# Mutating a nanobody against a Colwellia ribosomal subunit interface protein

Target, the Colwellia protein (possibly one domain of it): MMVTTTFRHKTQDYQLKSYVNKIVENLTFYTDLINCIQVTFETDSCRKGNAKYGCHISIHLLGKKNIDIKVISNYARDAFDLAFNQLSNRLKNSVRHKKIADHS

Starting nanobody (VHH): QVQLVESGGGLVQAGGSLRLSCAASGFDFPKVNVRWYRQAPGKEREWVAAIFFVFGSTYYADSVKGRFTISRDNAKNTVYLQMNSLKPEDTAVYYCNVLQEINSYSVSSYWGQGTQVTVSA

The two are predicted to dock like this:
Amino acid sequence: MMVTTTFRHKTQDYQLKSYVNKIVENLTFYTDLINCIQVTFETDSCRKGNAKYGCHISIHLLGKKNIDIKVISNYARDAFDLAFNQLSNRLKNSVRHKKIADHS
Amino acid sequence: QVQLVESGGGLVQAGGSLRLSCAASGFDFPKVNVRWYRQAPGKEREWVAAIFFVFGSTYYADSVKGRFTISRDNAKNTVYLQMNSLKPEDTAVYYCNVLQEINSYSVSSYWGQGTQVTVSA
């Protein structure tokens, strides 16, 4: 599984990148269908001192439709958390519990 | 009306344990993510741990992994941070943070007032 994190219009935020990588890596415990994950952060610098941060997560699944989630917030980490939560919920519904579906 | 109350902080010797609590009200608690942050004097706030409601998954900063455990009790609308093998470097104000979805495209978050943890050598 390959993970990329990109910061547009901003210097790299190492702590946020580390946070994202750690959160995203655990998806492999729930499915092995993930080919790659792309996480992109954007800012709107034209706001009146209240910057909005966009987080876009694009996930490429083996043999399934790709998933794209986009969220905005006053804080980049919050935008990521909701985007990841929505991604996780879609994966849960789409992948049918492969690791726990050991029953008769 | 939303409310977050942290508790369980205090003074403890190195190697000791504490359990922090974050009591949340006014949220749809089984459907929220909760994060713990900490801030030492003169330092920026840093992330410590998170619990996500989908899959019930938990995540930790490298500095606390293996020593801290985050958990939730939906019946009590409370998230816990069990802190074991405490070090002086863990001394900080610990903050609970809960995300609230505004709509499918945006989110905001809420912070508690914090609880002090002091670890003496």

The site is mostly helical, spanning target Tyr19 to Tyr30 and Arg77 to Lys92, with a strand at Lys70 to Ser73 alongside. Numbering is sequential along each chain rather than by an antibody scheme. All structures and binding changes here are computed, not measured.

Every mutation is in the nanobody, and each mutant is built from and compared with the working design, the best so far.

## Contacts with the helices

The first mutant combines p.Arg35Ser and p.Tyr59His. In CDR1, Arg35 forms salt bridges with target Asp78 and Asp81 and touches Arg77; in CDR2, Tyr59 rests on target Ile23 and Asn26. This mutant is predicted to bind less avidly than the starting design. It has no reliable pose. Losing the charge opposite the aspartates is a plausible cause, though the smaller ring at 59 may contribute.

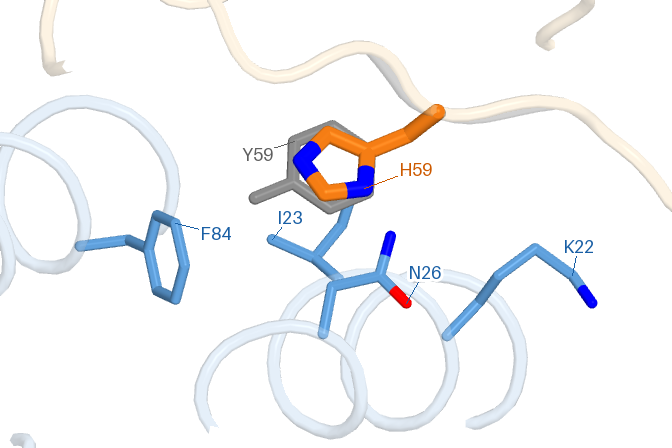
p.Tyr59His overlaid on the earlier pose near target Lys22, Ile23 and Asn26, with the old side chain gray, the new one orange and the target blue. In every panel, a dashed line is a polar contact in that particular model; the description keeps to bonds found in a majority of the models.

Next, p.Leu99Asn changes a CDR3 leucine lying against target Asp78 and Asp81. With it, predicted binding weakens sharply, and the pose becomes uncertain. Despite its acidic neighbours, this position seems to need nonpolar packing that an amide cannot supply.

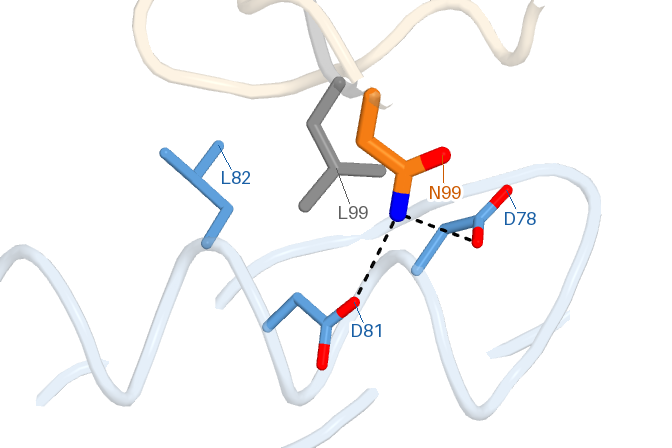
p.Leu99Asn beside target Asp78, Asp81 and Leu82.

In CDR2, p.Phe55Asn comes with p.Ser57Thr. Phe55 contacts target Tyr30, Ser88 and Lys92, while Ser57 only grazes Tyr30. Modelled binding trails that of the working design. No dependable pose emerges; I suspect the lost ring, but the mutations are not separated.

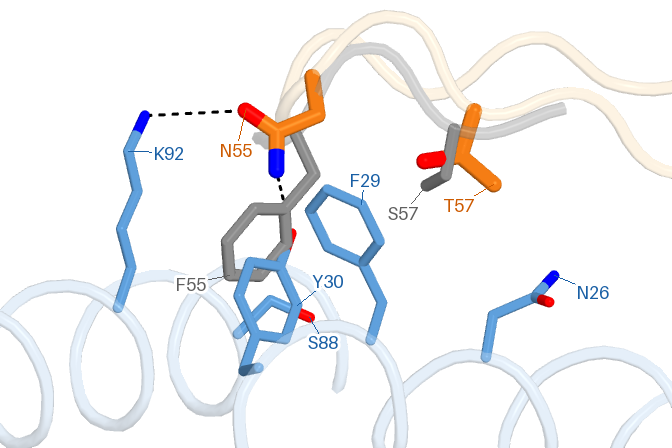
p.Phe55Asn and p.Ser57Thr near target Tyr30, Ser88 and Lys92.

## The strand edge and neighbouring loops

p.Val107Ala trims a CDR3 residue whose backbone hydrogen-bonds to target Ile72 and Ser73 and whose side chain meets Asp78 and Leu82. The mutant is expected to bind more avidly and becomes the working design. Ala107 keeps the hydrogen bonds and Leu82 but leaves Asp78, and framework Trp47 replaces Arg35 against target Arg77. A methyl may fit more easily between strand and helix.

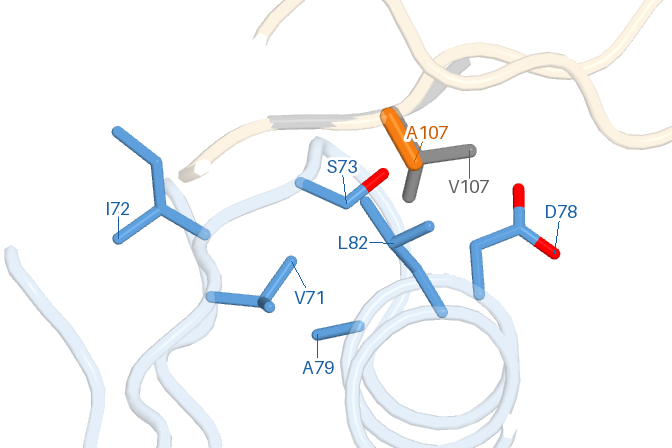
p.Val107Ala among target Ile72, Ser73, Asp78 and Leu82.

Now take p.Phe52Ile with p.Ser104Asp. Phe52 in CDR2 nestles among target Ile23, Asp81 and Phe84, and Ser104 in CDR3 makes a backbone hydrogen bond with target Gln86. With both, computed binding falls steeply. The mutant cannot be placed reliably. A branched chain may substitute poorly for the flat ring, or the added charge may be unwelcome.

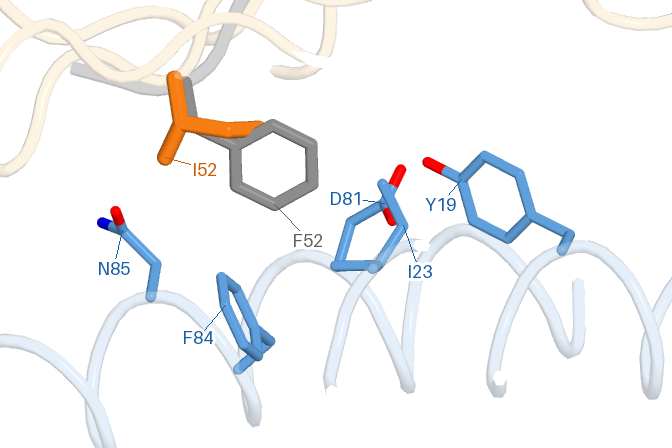
p.Phe52Ile near target Ile23, Asp81 and Phe84.

p.Asn33Arg and p.Asn103Val alter a CDR1 hydrogen-bond partner of target Asn85 and a CDR3 residue that brushes target Leu82. Predicted binding lags far behind the working design's. The pose is unresolved, perhaps because arginine is too long for the space where asparagine fits.

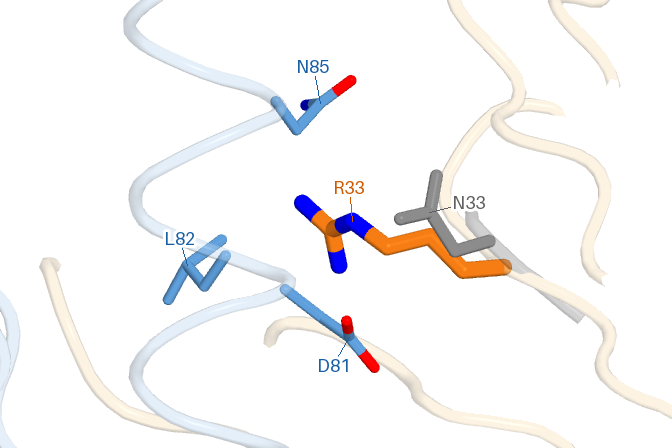
p.Asn33Arg beside target Asp81, Leu82 and Asn85.

p.Phe52Tyr and p.Phe55Val change two CDR2 rings, one against target Ile23, Asp81 and Phe84, the other against target Tyr30, Ser88, Lys92 and, in this model, His97. The mutant is predicted to bind much less avidly. Tyr52 hydrogen-bonds to target Tyr19 and Asp81 but loses Ile23, Val55 retains only Tyr30, and nanobody Phe53 leaves target Asn85. The new bonds apparently cannot offset the lost packing.

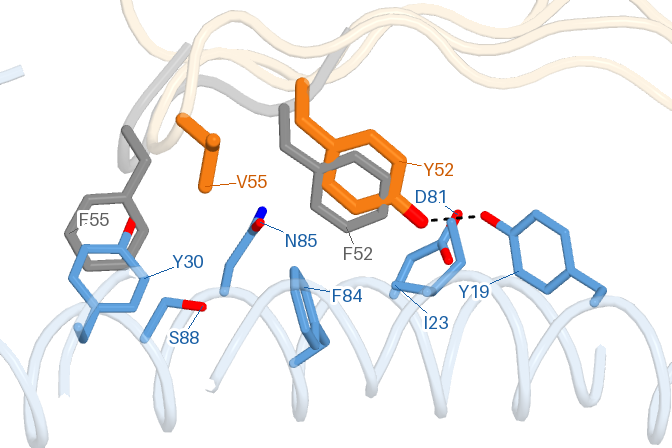
p.Phe52Tyr and p.Phe55Val among target Tyr19, Ile23, Tyr30, Asp81 and Ser88.

Then come p.Val34Leu, at a CDR1 position without persistent target contact, and p.Ser106Thr, at a CDR3 position skimming target Val71, Ile72 and Leu82. With these, predicted binding improves, and both are kept. The contacts stay the same and do not explain the gain. Leucine might fill the nanobody's core better, or threonine might favor an extended backbone.

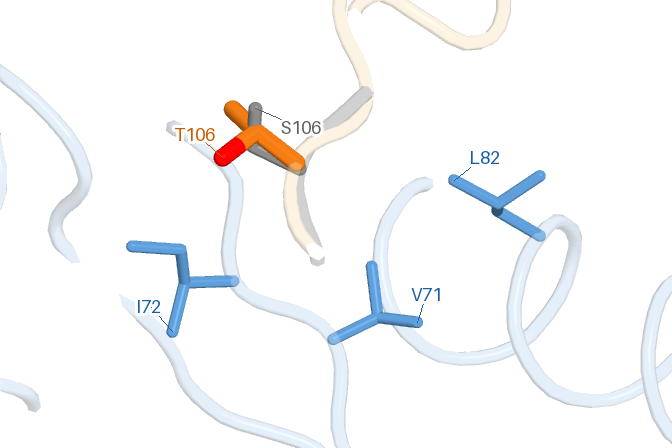
p.Ser106Thr beside target Val71, Ile72 and Leu82.

## CDR2 and CDR3 across the site

p.Phe55Leu replaces the ring against target Tyr30, Ser88 and Lys92, while p.Ser109Lys changes a CDR3 residue that hydrogen-bonds to target Asp78. Computed binding falls far short of the working design's. There is no trustworthy pose. Lysine could in principle pair with aspartate, but may be too long here, and leucine may cover too little of the patch.

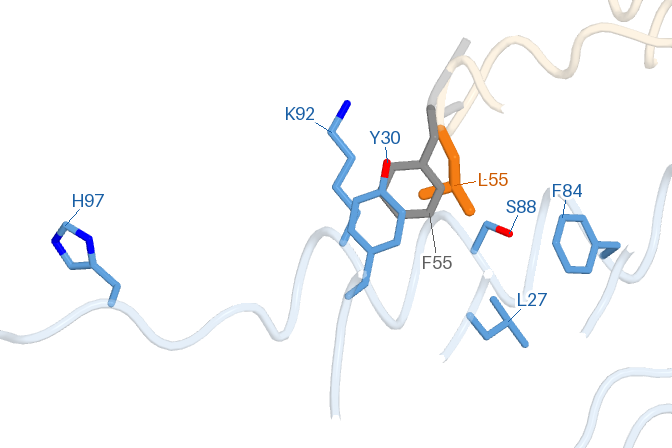
p.Phe55Leu near target Tyr30, Ser88 and Lys92.

p.Phe52Asn removes the ring from target Ile23, Asp81 and Phe84, and p.Glu101Asp shortens a CDR3 residue touching target Leu82. This mutant is expected to bind less avidly. Asn52 makes only glancing contact with target Ile23, Phe84 and Asn85. Asp101 keeps Leu82, though Leu99 loses its contact there. Nanobody Val54 gains target Lys92 and Ser57 hydrogen-bonds to target Tyr30, which may partly compensate for an underfilled pocket.

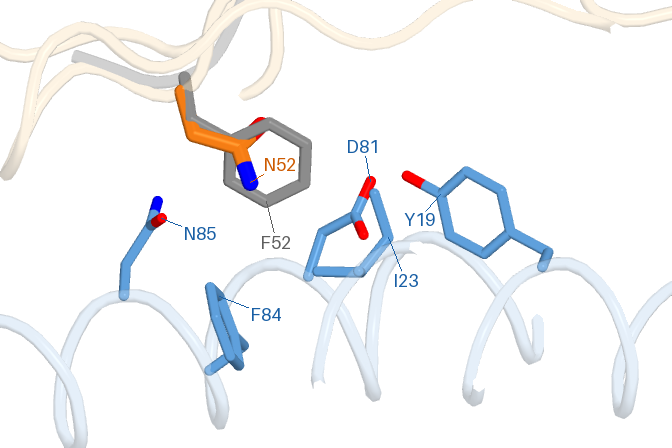
p.Phe52Asn among target Ile23, Phe84 and Asn85.

p.Phe53Pro changes a CDR2 residue resting on target Asn85, and p.Tyr105Arg a CDR3 residue paired backbone to backbone with target Ile72. With the two, modelled binding improves, giving a new working design. Both contacts survive, and nanobody Val54 gains target Lys92. Proline may hold CDR2 in a useful shape, although this mutant cannot apportion the credit.

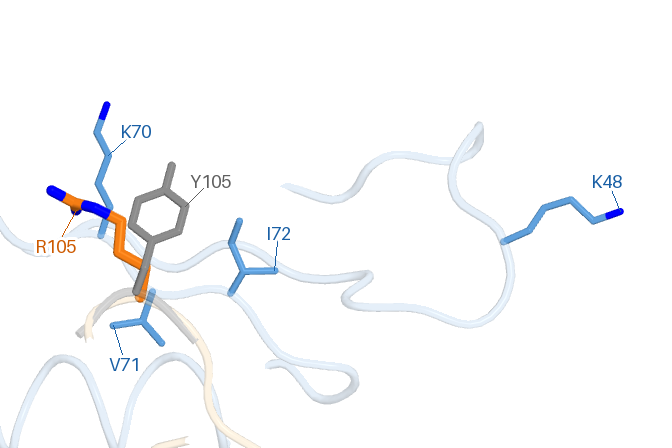
p.Tyr105Arg near target Lys70, Val71 and Ile72.

p.Pro53Phe and p.Ala107Val restore two starting residues. Pro53 touches target Asn85; Ala107 bonds to target Ile72 and Ser73 and touches Leu82. Predicted binding trails the working design's. Phe53 keeps Asn85, but Val107 contacts Asp78 and Leu82 without the strand hydrogen bonds. Nanobody Val54 loses target Lys92, and framework Tyr60 loses a backbone bond to target Lys22. Valine allowed those strand bonds originally, so any crowding seems to depend on context.

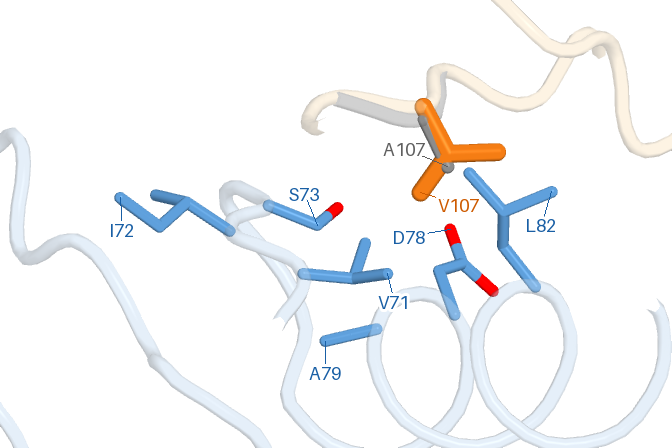
p.Ala107Val among target Ile72, Ser73, Asp78 and Leu82.

## Edges and centre of the interface

p.Ser57Val and p.Tyr59Arg sit at the end of CDR2. Ser57 lightly touches target Asn26 and Tyr30, while Tyr59 lies on Ile23 and Asn26, hydrogen-bonding to the latter. The mutant is predicted to bind about as well as the working design, which stays. Val57 takes up Asn26 and Arg59 stretches along target Tyr19, Lys22 and Ile23, while the Val54 contact with Lys92 and Tyr60 bond to Lys22 disappear. Gains and losses appear to cancel.

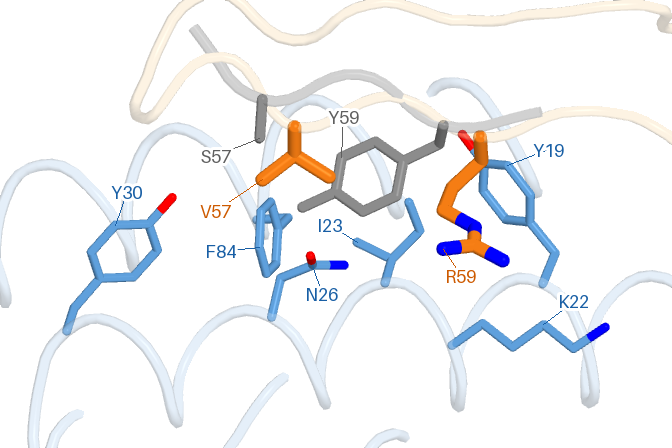
p.Tyr59Arg and p.Ser57Val near target Tyr19, Lys22, Ile23 and Asn26.

p.Leu99Trp enlarges the residue against target Asp78 and Asp81, and p.Ser104Ala alters the one with a backbone bond to target Gln86. With these, predicted binding weakens greatly, and no convincing pose remains. Alanine can still make backbone bonds, so I suspect the bulky indole, though both mutants at 104 fare badly.

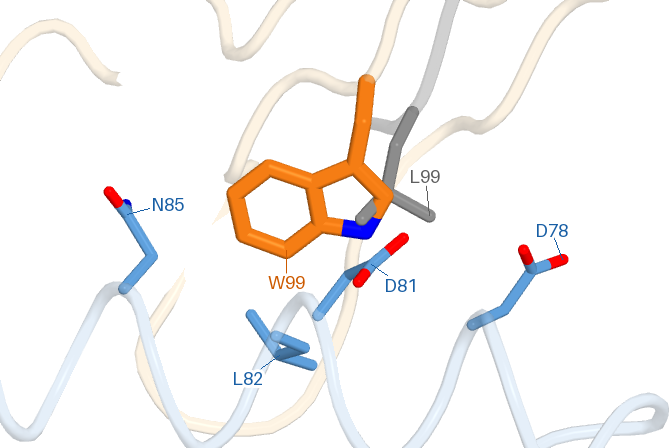
p.Leu99Trp beside target Asp78, Asp81 and Leu82.

In CDR3, p.Asn103Thr and p.Arg105Tyr change a marginal contact with target Leu82 and the backbone partner of target Ile72. Modelled binding resembles that of the working design, so neither is adopted. Both contacts persist. Position 105 seems to act through its backbone, which points to Pro53 as the likelier source of the earlier gain it shared with Arg105.

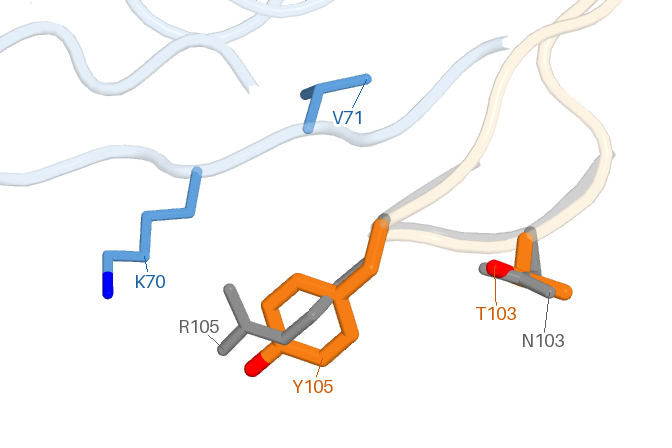
p.Arg105Tyr near target Lys70 and Val71.

p.Phe52Tyr, alone this time, adds a hydroxyl to the ring among target Ile23, Asp81 and Phe84. The mutant is expected to bind far less avidly than the working design. Tyr52 keeps all those neighbours and hydrogen-bonds to target Tyr19 and Asp81, so contacts alone do not explain the drop. Burying the hydroxyl may cost more than its bonds return.

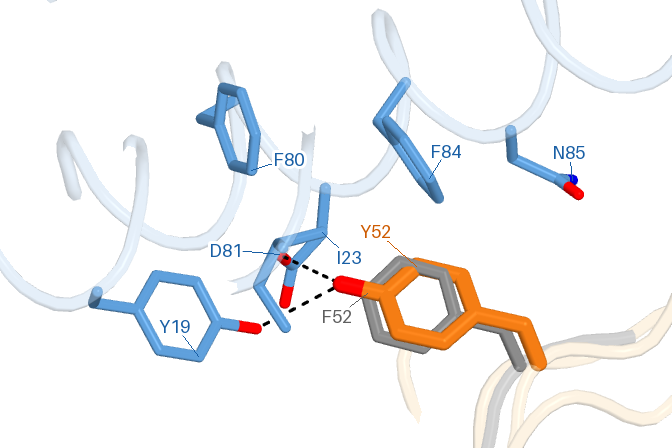
p.Phe52Tyr among target Tyr19, Ile23, Asp81 and Phe84.

p.Phe52Leu changes that same ring, and p.Leu99Gln the leucine against target Asp78 and Asp81. With both, computed binding weakens severely. The model settles on no clear pose. Either could be responsible, since leucine lacks the flat aromatic face and glutamine brings polarity to 99, as asparagine did.

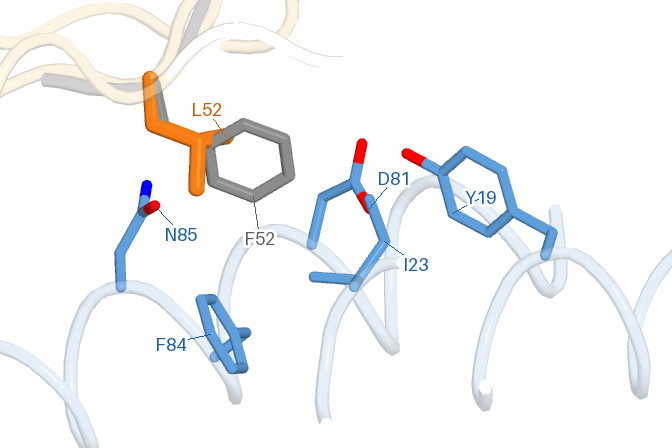
p.Phe52Leu overlaid on the earlier pose near target Ile23, Asp81 and Phe84.

## The whole interface

The best design overall carries p.Val34Leu, p.Phe53Pro, p.Tyr105Arg, p.Ser106Thr and p.Val107Ala. It is predicted to bind far better than the start, with a confidently modelled interface.

Its sequence: QVQLVESGGGLVQAGGSLRLSCAASGFDFPKVNLRWYRQAPGKEREWVAAIFPVFGSTYYADSVKGRFTISRDNAKNTVYLQMNSLKPEDTAVYYCNVLQEINSRTASSYWGQGTQVTVSA

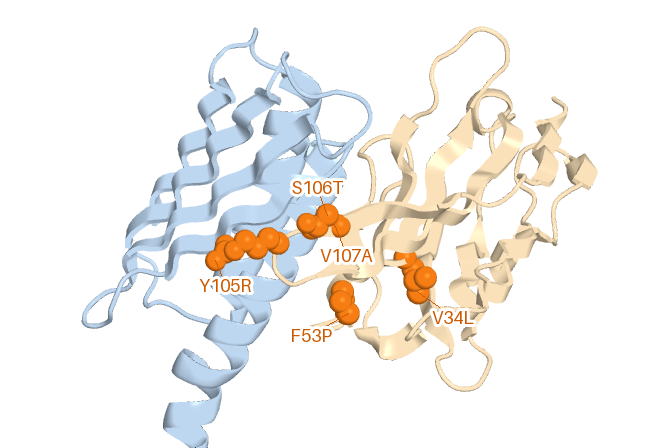
The final complex, with the target pale blue, the nanobody pale orange and side chains that differ from the start as orange spheres.

On the helices, the predictions favor nanobody Phe52 against target Ile23, Asp81 and Phe84, and a medium, nonpolar Leu99 against target Asp78 and Asp81. Single mutations support both. Paired mutations also suggest keeping Phe55 against target Tyr30, Ser88 and Lys92, Arg35 and Ser109 facing the target's aspartates, and Asn33 bonded to target Asn85.

Along the target strand, they favor backbone pairing with Ile72 and Ser73 and a small alanine at nanobody 107. Pro53, Leu34 and Thr106 belong to favored pairs but are never isolated. Nanobody position 105 appears to accept tyrosine or arginine, and 57 and 59 allow some joint variation.

The predictions discourage replacing Phe52, even with tyrosine, putting polar or bulky residues at 99, shrinking Phe55, and trading close packing for extra hydrogen bonds.